# Reading a nanobody interface, replacement by replacement

The target is a bacterial AAA+ ATPase domain-containing protein: MTKILKKYTIIPPELYVKRSADNQLQNIIDEMERPGYVLVARQMGKTNLLFNAKRELENDNRLFVYVDLSNTFEKERECYQNIVDLIIEPNENILRESIPEIISLRQLKLSPHQEYLKSLRIILNELQGDLIIILDEIDALRNCNYSDHIFAQIRSTYFARTNFPVLKKITYVLSGVIEPSDLIKDRNKSPFNIGEKIYLDDLLMRSI

The starting binder is a nanobody: EVQLVESGGGLVQAGGSLRLSCVASGIASLSLQMAWYRQPPGNERDWVATIFGSVTQYADSVKGRFTVSRDNAKNTLYLQMNSLEPEDTATYYCWDQQRDIWGQGTLVTVSS

Predicted complex (target, then binder):
């Protein structure tokens, strides 16, 4: 078992063994009501959890976007624009009408938060289904002076649904190796307080 | 370190053509959104063209005459400039939107 697990960075679907975390994550994604988060020690198989969720749950009505935050940006706006670009780049054909609007939006000199939220609304108005944004390696944001703003923005997306119902079509999955108290200074703005912790058991693989 | 270097500028007669290149180094790929700007002598920097993936947009003053394109394998952004007019005289700059970096510029002079 252990030697076989080391053979694969990502376990093939026919060998993957579901854990209770896989069911938890599926329920969070099916509900679209709150963010999910996985904050566990390295080598607990969180990357396998996230990639298996994408390959099993993604369909024509459910788009997954994986964002690796380990390459941090100096400015908050750059971080947001990277997330938006990763949504659009592999999905350019189905998001074609959003692109000119986003280009124009980026010329308006809005605050980074306003630009990001409006970018999401543009995308979600065109997208036929739901959007799941996986933010991996979120502990890297600890080294950024804007980290609290990023986490506050994630949280505010869920409360903004009152005014912008299209935001019911997006949810976040947050992943890293550090405790929430080490990531965000203002607990009242923390997405971890409204989110669901995903409990991760040992990674397994089917016997051949 | 990421650097952008423009080339291909020069002196050209009105009605002529030039192709500008912007080569990026220090990165694996260009950002999804890239742009060309120009600064006419004594004036502010003006937007010329944007490419976002495969989608292009142009300033009204250059539509139909200029074409922006990219070659991701070469980390290179291009601007094909046709039917050049004296009003196109400027220093042309490449911009990587994601990284917010500019090249040094390449001078284009269009003589009547």
């Amino acid at each position: 078992m252990t030697k076989i697990l080391k053979k694969y960075t990502i376990i093939p679907p026919e060998l993957y063994v579901k854990r209770s975390a896989d069911n938890q994550l599926q329920n969070i994604i099916d509900e679209m009501e709150r963010p999910g988060y996985v904050l566990v020690a390295r080598q607990m198989g969180k990357t396998n959890l996230l990639f298996n969720a994408k390959r099993e749950l993604e369909n024509d009505n459910r788009l997954f976007v994986y964002v690796d935050l380990s390459n941090t940006f100096e400015k908050e706006r750059e971080c947001y624009q990277n997330i938006v670009d990763l949504i659009i780049e592999p999905n350019e054909n189905i998001l074609r009408e959003s692109i000119p609007e986003i280009i124009s939006l980026r010329q308006l000199k809005l605050s980074p938060h306003q630009e990001y939220l409006k970018s999401l609304r543009i995308i979600l108005n065109e997208l036929q289904g739901d959007l799941i944004i996986i933010l991996d390696e979120i502990d890297a944001l600890r080294n950024c002076n804007y980290s609290d703003h990023i986490f506050a923005q994630i949280r505010s997306t869920y409360f903004a649904r009152t005014n912008f119902p299209v935001l019911k079509k997006i949810t976040y999955v947050l992943s890293g190796v550090i405790e929430p108290s080490d990531l965000i200074k203002d607990r009242n703005k923390s997405p971890f307080n409204i989110g669901e912790k995903i409990y991760l058991d040992d990674l397994l693989m089917r016997s051949i | 370190e990421v650097q952008l270097v423009e080339s291909g500028g020069g002196l050209v007669q009105a009605g002529g053509s030039l192709r500008l290149s912007c080569v990026a180094s220090g990165i694996a790929s260009l950002s999804l959104q890239m742009a060309w700007y120009r600064q006419p002598p004594g004036n502010e920097r003006d937007w010329v063209a944007t490419i976002f993936g495969s989608v292009t947009q142009y300033a009204d003053s250059v539509k139909g005459r200029f074409t922006v394109s990219r070659d991701n394998a070469k980390n290179t952004l291009y601007l094909q400039m046709n039917s050049l007019e004296p009003e196109d005289t400027a220093t042309y700059y490449c911009w990587d939107q994601q990284r917010d970096i500019w090249g040094q510029g390449t001078l284009v002079t269009v003589s009547s």

The site is mostly helical. On the target, Ile88, Ile99, Pro100 and Ile103 form a hydrophobic patch, accompanied by charged residues such as Asp85, Glu89, Glu92 and Arg96. The binder's CDR2 loop covers this patch, CDR1 rests on Asp85 and Glu89, and CDR3 reaches the target's Phe73, Lys75 and Glu78.

All structures and outcomes here are computed, so each change in binding is a prediction rather than a measurement. Numbering runs sequentially along each chain, with no antibody scheme. Replaced residues always belong to the binder, and the residues they contact belong to the target. The baseline is the best design so far.

## 1. F52Y+G53L

Q: In CDR2, Phe52 lies against Ile88, Ile99 and Ile103, while Gly53 grazes Glu92. What do tyrosine and leucine do here?

A: The design ranks better and becomes the baseline. Tyr52 keeps the isoleucine contacts and hydrogen-bonds to Asp85, while Leu53 meets Ile88, Glu89 and Glu92. Together these probably outweigh binder Gln98's lost packing against Phe73 and Asn82.

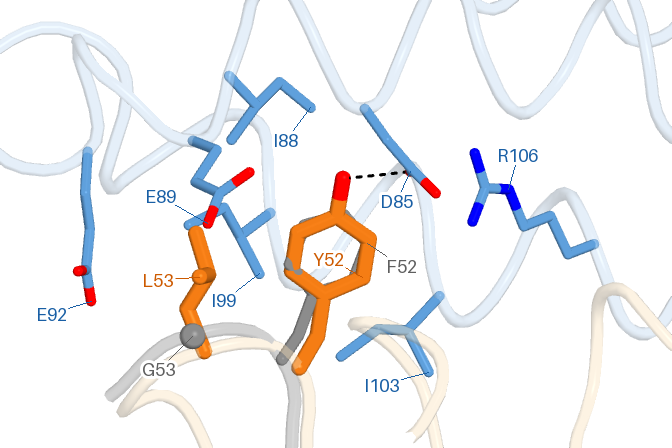
F52Y+G53L, with old side chains gray, new ones orange, and target residues including Asp85, Ile88 and Glu92 blue. Only one of the repeated predictions is pictured each time, with dashes for its possible hydrogen bonds; a bond that most other predictions lack is treated as absent in the text.

## 2. V55N+R99F

Q: Val55 in CDR2 touches Ile99 and Pro100, and Arg99 in CDR3 hardly reaches Glu78. How does this pair of replacements fare?

A: Predicted binding is weaker. Phe99 finds target Phe73, but Asn55 loses Pro100, and binder Ser54 loses its hydrogen bond to Arg96. A polar amide may suit this hydrophobic spot poorly.

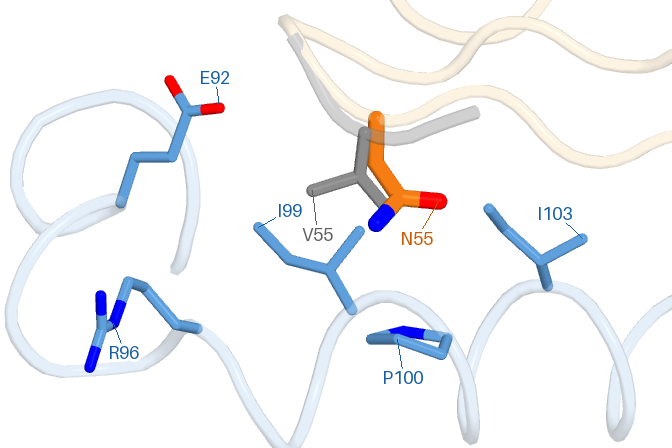
V55N beside target Arg96, Ile99 and Pro100.

## 3. Y52M+S54I

Q: Tyr52 covers the isoleucines and bonds to Asp85, while nearby Ser54 hydrogen-bonds to Glu92 and Arg96. What if both become nonpolar?

A: The design ranks far worse. It cannot be placed reliably on the target, so its contacts are unknown. Removing the hydrogen-bonding hydroxyls is a plausible cause.

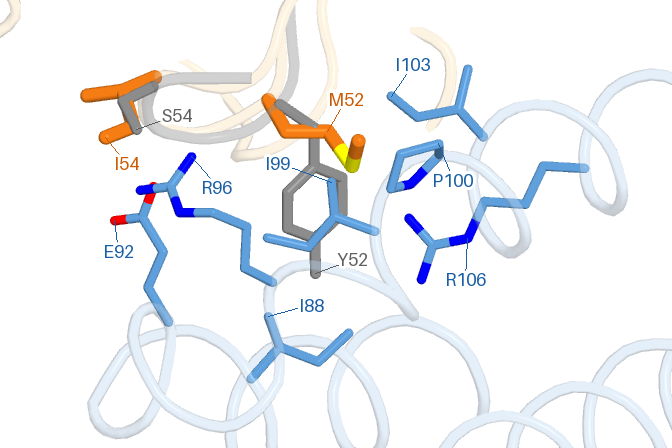
Y52M+S54I laid onto the earlier design's pose, near target Ile88, Glu92 and Arg96.

## 4. L32V+Y52S

Q: Leu32 in CDR1 rests on Asp85 and Glu89, and Tyr52 spans Asp85 and the isoleucines. What happens when both shrink?

A: The predicted loss is large, and no dependable pose emerges. Serine is probably too small to cover the patch, though Val32 may contribute.

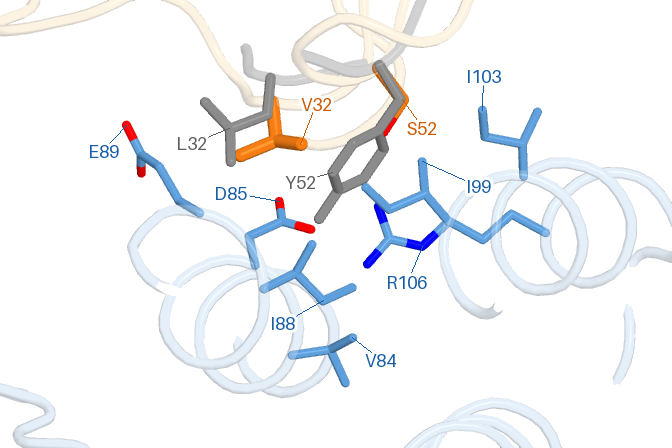
L32V+Y52S with target Asp85, Ile88, Glu89 and Ile103.

## 5. V55L+R99N

Q: Val55 sits on Ile99 and Pro100, and Arg99 brushes Glu78. How do leucine and asparagine compare?

A: The calculation strongly disfavors them. Leu55 keeps valine's partners, Asn99 has no steady contact, and binder Gln98 regains Phe73 and Asn82. Binder Ser54 again loses Arg96, hinting that CDR2 shifts, but the contacts do not explain so large a loss.

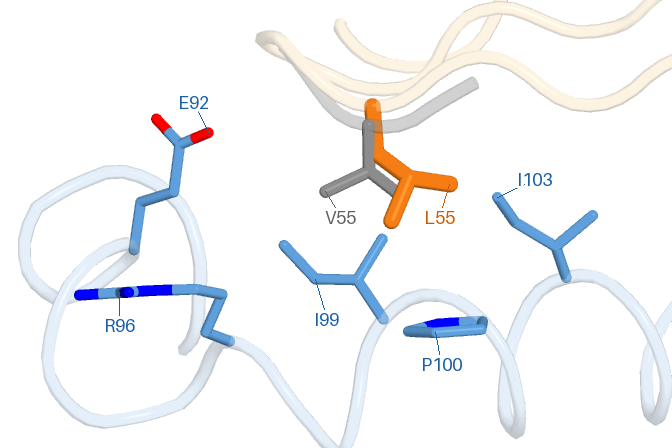
V55L beside target Arg96, Ile99 and Pro100.

## 6. S54Y+Q57V

Q: Ser54 bonds to Glu92 and Arg96. Gln57, also in CDR2, touches Pro100 and Ile103 and bonds to the Pro100 backbone. What follows from tyrosine and valine?

A: This design is predicted to bind far worse. Tyr54 merely leans on Glu92, and Val57 keeps only Ile103. The hydrogen bonds lost at these positions are a likely cost.

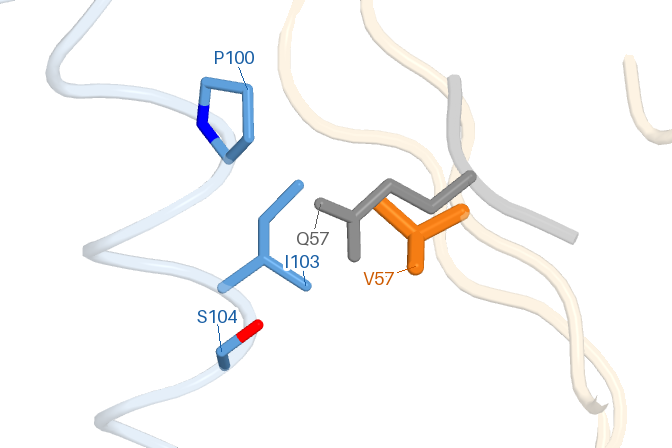
Q57V with target Pro100, Ile103 and Ser104.

## 7. T50R+S54R

Q: In CDR2, Thr50 touches Ile103, while Ser54 links Glu92 and Arg96. What does arginine do at both positions?

A: It brings a predicted loss. Arg50 hydrogen-bonds to Gln107 and Arg54 forms a salt bridge with Glu92, but serine's bonds disappear, as does CDR2 packing from Leu53 to target Ile88 and from Val55 and Gln57 to target Pro100. The long side chains may unseat the loop.

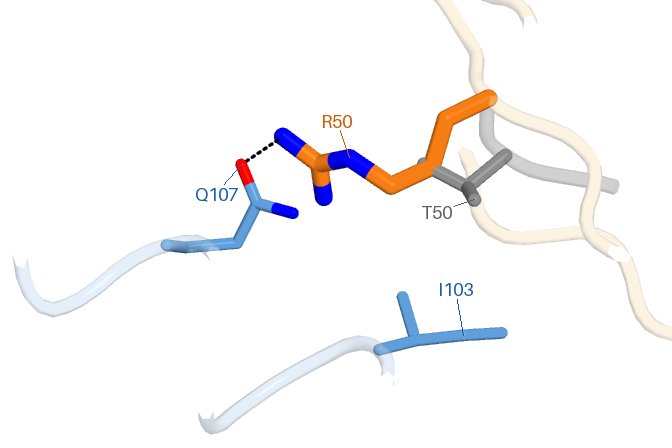
T50R with target Ile103 and Gln107.

## 8. Y52S+Q57L

Q: Tyr52 engages Asp85 and the isoleucines, and Gln57 engages Pro100 and Ile103. Where do serine and leucine leave the design?

A: It ranks far worse, with no trustworthy pose. Both designs carrying Ser52 end this way, which suggests that the missing ring matters, although neither isolates it.

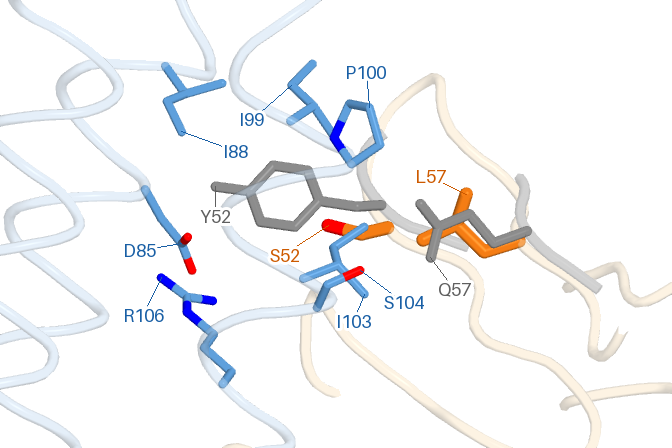
Y52S+Q57L near target Asp85, Ile88, Pro100 and Ile103.

## 9. Q97E+Q98L

Q: In the baseline's CDR3, Gln97 only skims Gln81 and Arg106, and Gln98 bonds to the Glu78 backbone. What do glutamate and leucine change?

A: Predicted binding is stronger, and both replacements enter the baseline. Glu97 hydrogen-bonds to Gln81 and lies against Arg106, while Leu98 nestles among Phe73, Glu78, Gln81 and Asn82. Binder framework residue Trp47 also meets Gln107. An acid near arginine and a nonpolar group beside phenylalanine could each help.

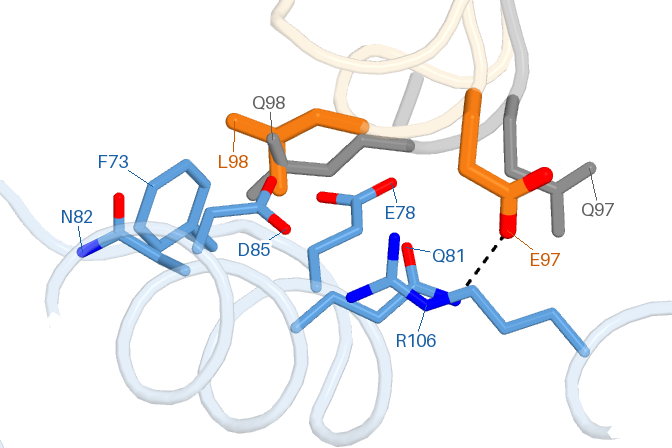
Q97E+Q98L with target Phe73, Glu78, Gln81, Asn82 and Arg106.

## 10. L32H+E97H

Q: Leu32 contacts Asp85 and Glu89, and Glu97 contacts Gln81 and Arg106. How does histidine serve in each place?

A: The pair is strongly disfavored by the calculation. His97 retains the Gln81 bond and Arg106 contact, but His32 scarcely reaches Asp85. Lost packing at 32 and lost negative charge at 97 may outweigh gains elsewhere, including a bond from binder Ser31 to Glu89.

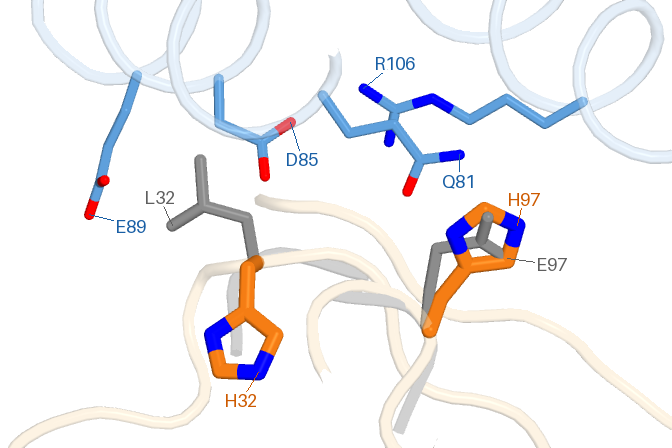
L32H+E97H with target Gln81, Asp85, Glu89 and Arg106.

## 11. Y52T+L98R

Q: Tyr52 lies over the isoleucines, and Leu98 lies against Phe73 and its polar neighbors. What comes of threonine and arginine?

A: Predicted binding is much weaker, and the binder's placement is uncertain. Both replacements put polar groups where there is hydrophobic surface to cover, so either could be responsible.

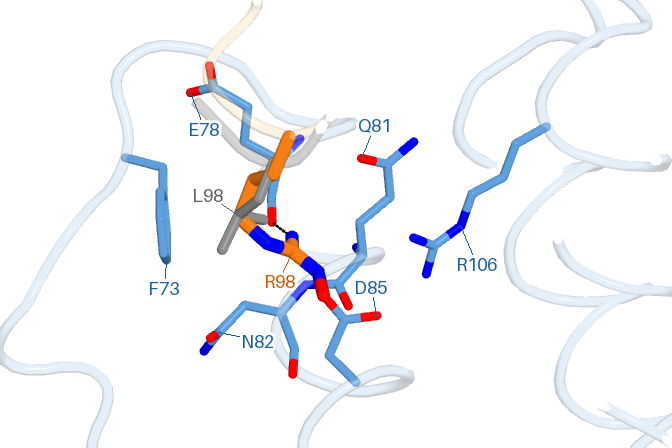
L98R near target Phe73, Glu78, Gln81 and Asn82.

## 12. L32I+L98N

Q: Leu32 rests on Asp85 and Glu89, and Leu98 on Phe73, Glu78, Gln81 and Asn82. What if one becomes its isomer and the other an amide?

A: The design ranks worse. Ile32 keeps the same partners. Asn98 trades leucine's packing for a hydrogen bond to Asp85, and binder Glu97 lets go of Gln81. The new bond apparently does not repay those losses.

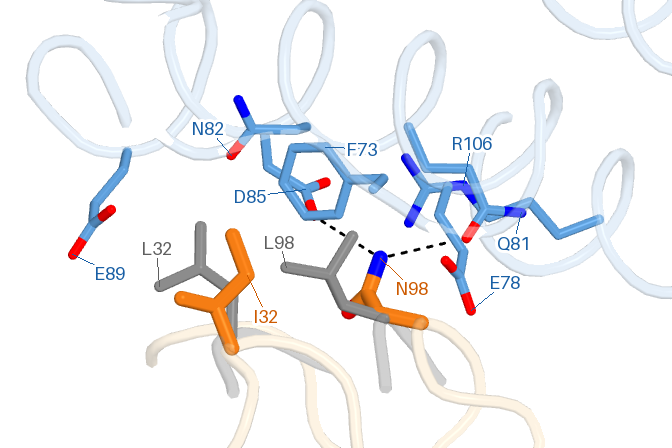
L32I+L98N with target Phe73, Gln81, Asp85 and Glu89.

## 13. Q57A+D100N

Q: Gln57 touches Pro100 and Ile103 and bonds to the Pro100 backbone. In CDR3, Asp100 forms a salt bridge with Lys75 and sits close to Glu78. What do alanine and asparagine bring?

A: They bring a predicted gain, making this the baseline. Ala57 just grazes Ile103, while Asn100 gives up the salt bridge and hydrogen-bonds to Glu78. Binder Glu97 gains a salt bridge with Arg77, and binder Leu53 regains Ile88. Relief of repulsion from Glu78 is a plausible reason, though the replacements are not tested separately.

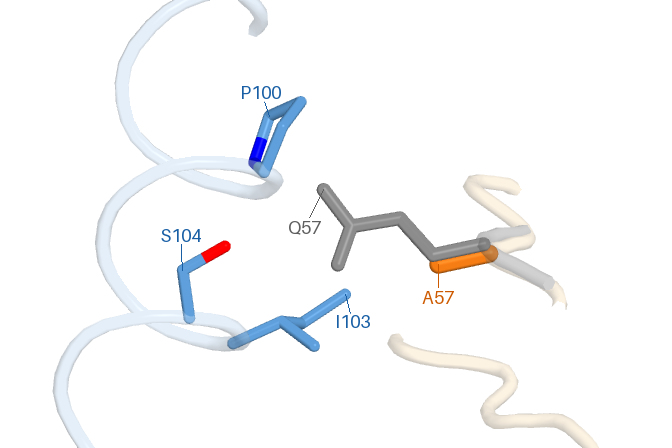
Q57A with target Pro100, Ile103 and Ser104.

## 14. Y52W+L53I

Q: Tyr52 contacts Asp85 and the isoleucines, and Leu53 contacts Ile88, Glu89 and Glu92. How do a larger ring and different branching fare?

A: They rank far worse, and no reliable pose is found. Tryptophan may be too bulky, or the β-branched isoleucine may strain the loop.

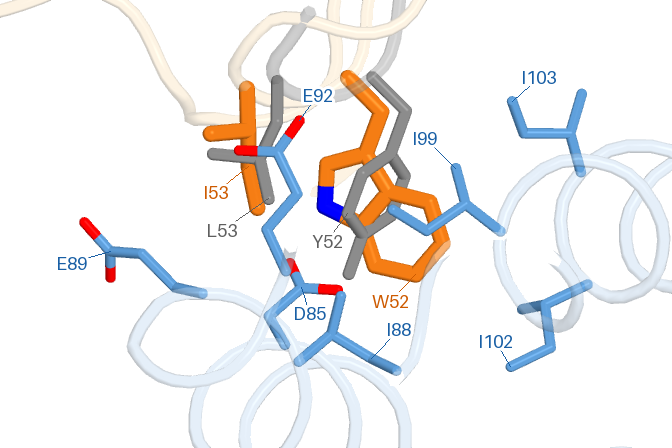
Y52W+L53I near target Asp85, Ile88, Glu92 and Ile99.

## 15. L32Y+Y52L

Q: Leu32 touches Asp85 and Glu89, while Tyr52 bonds to Asp85 and covers the isoleucines. What if they swap side chains?

A: A large predicted loss follows. Tyr32 keeps leucine's partners. Leu52 still reaches the isoleucines but not Asp85, and binder Ser54 loses Arg96. Hydrophobic contact alone may be insufficient at 52, where ring shape and the hydroxyl could both matter.

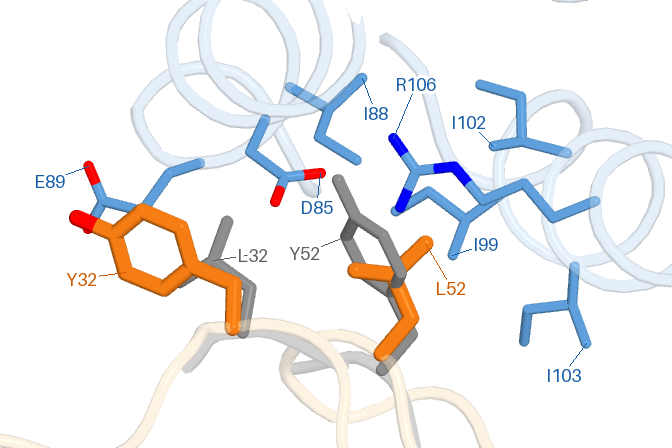
L32Y+Y52L with target Asp85, Ile88, Glu89, Ile99 and Ile103.

## 16. L32N+S54D

Q: Leu32 lies along Asp85 and Glu89, and Ser54 bonds to Glu92 and Arg96. What do an amide and an acid do?

A: The design is predicted to bind far worse. Asn32 hydrogen-bonds to Glu89, and Asp54 forms a salt bridge with Arg96 but sits near the like-charged Glu92. Binder Tyr52 and Leu53 both leave Ile88. Repulsion and lost packing probably outweigh the new polar contacts.

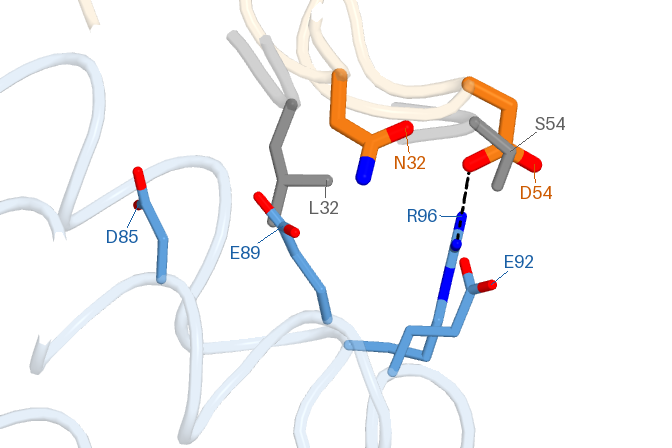
L32N+S54D with target Asp85, Glu89, Glu92 and Arg96.

## 17. L32F+L53F

Q: Leu32 meets Asp85 and Glu89, and Leu53 meets Ile88, Glu89 and Glu92. What happens with phenylalanine at both?

A: Predicted binding is about the same, so the baseline stays. Phe32 keeps the same partners, and Phe53 additionally reaches Asp85 and Ile99. There seems to be room for these rings, but their wider contact brings no clear net benefit.

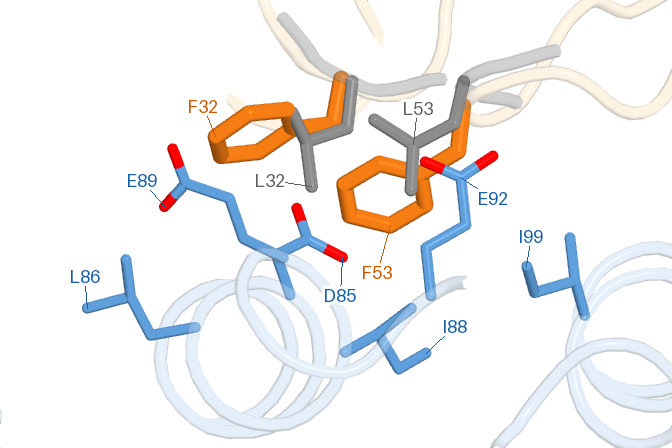
L32F+L53F with target Asp85, Ile88, Glu89, Glu92 and Ile99.

## The resulting nanobody

Design 13 is the best overall, carrying F52Y+G53L+Q57A+Q97E+Q98L+D100N. It ranks far better than the start, and its interface is predicted with confidence.

Its sequence is: EVQLVESGGGLVQAGGSLRLSCVASGIASLSLQMAWYRQPPGNERDWVATIYLSVTAYADSVKGRFTVSRDNAKNTLYLQMNSLEPEDTATYYCWDELRNIWGQGTLVTVSS

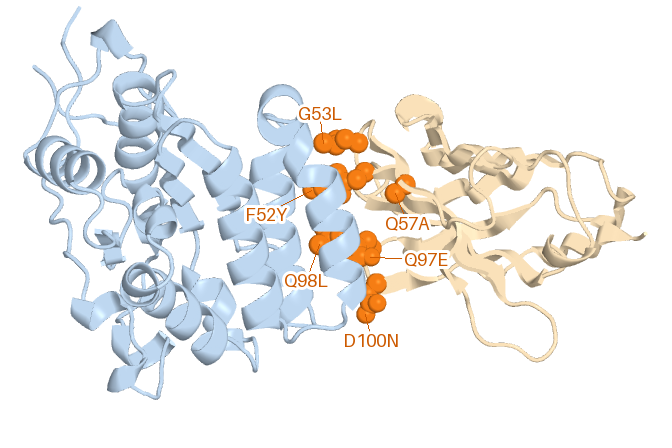
The whole final complex, with the target pale blue, the binder pale orange, and side chains that differ from the start as orange spheres.

## What this target wants

Because the replacements come in pairs, each position's preference is an inference.

The predictions favor an interface centered on CDR2. Binder Tyr52 covers target Ile88, Ile99 and Ile103 while bonding to Asp85, and every design that replaces it ranks far worse. Beside it, the favored arrangement has leucine or phenylalanine at 53, a small neutral serine at 54 bonding to the oppositely charged Glu92 and Arg96, and valine at 55. Binder position 57 can be as small as alanine.

In CDR1, the predictions favor leucine at 32 against target Asp85 and Glu89, with phenylalanine apparently tolerated. In CDR3, they favor glutamate at 97 near target Arg77 and Arg106, leucine at 98 against target Phe73, and neutral asparagine at 100 beside target Glu78. Binder Gln33, Trp47 and Thr50 add contacts with Arg106, Gln107 and Ile103, respectively.

The calculation disfavors designs that put bulk or charge at binder position 54, or polar side chains in place of Leu32, Val55 or Leu98. On this surface, a new hydrogen bond or salt bridge tends to accompany a predicted gain when the hydrophobic packing and Ser54's bonds are preserved.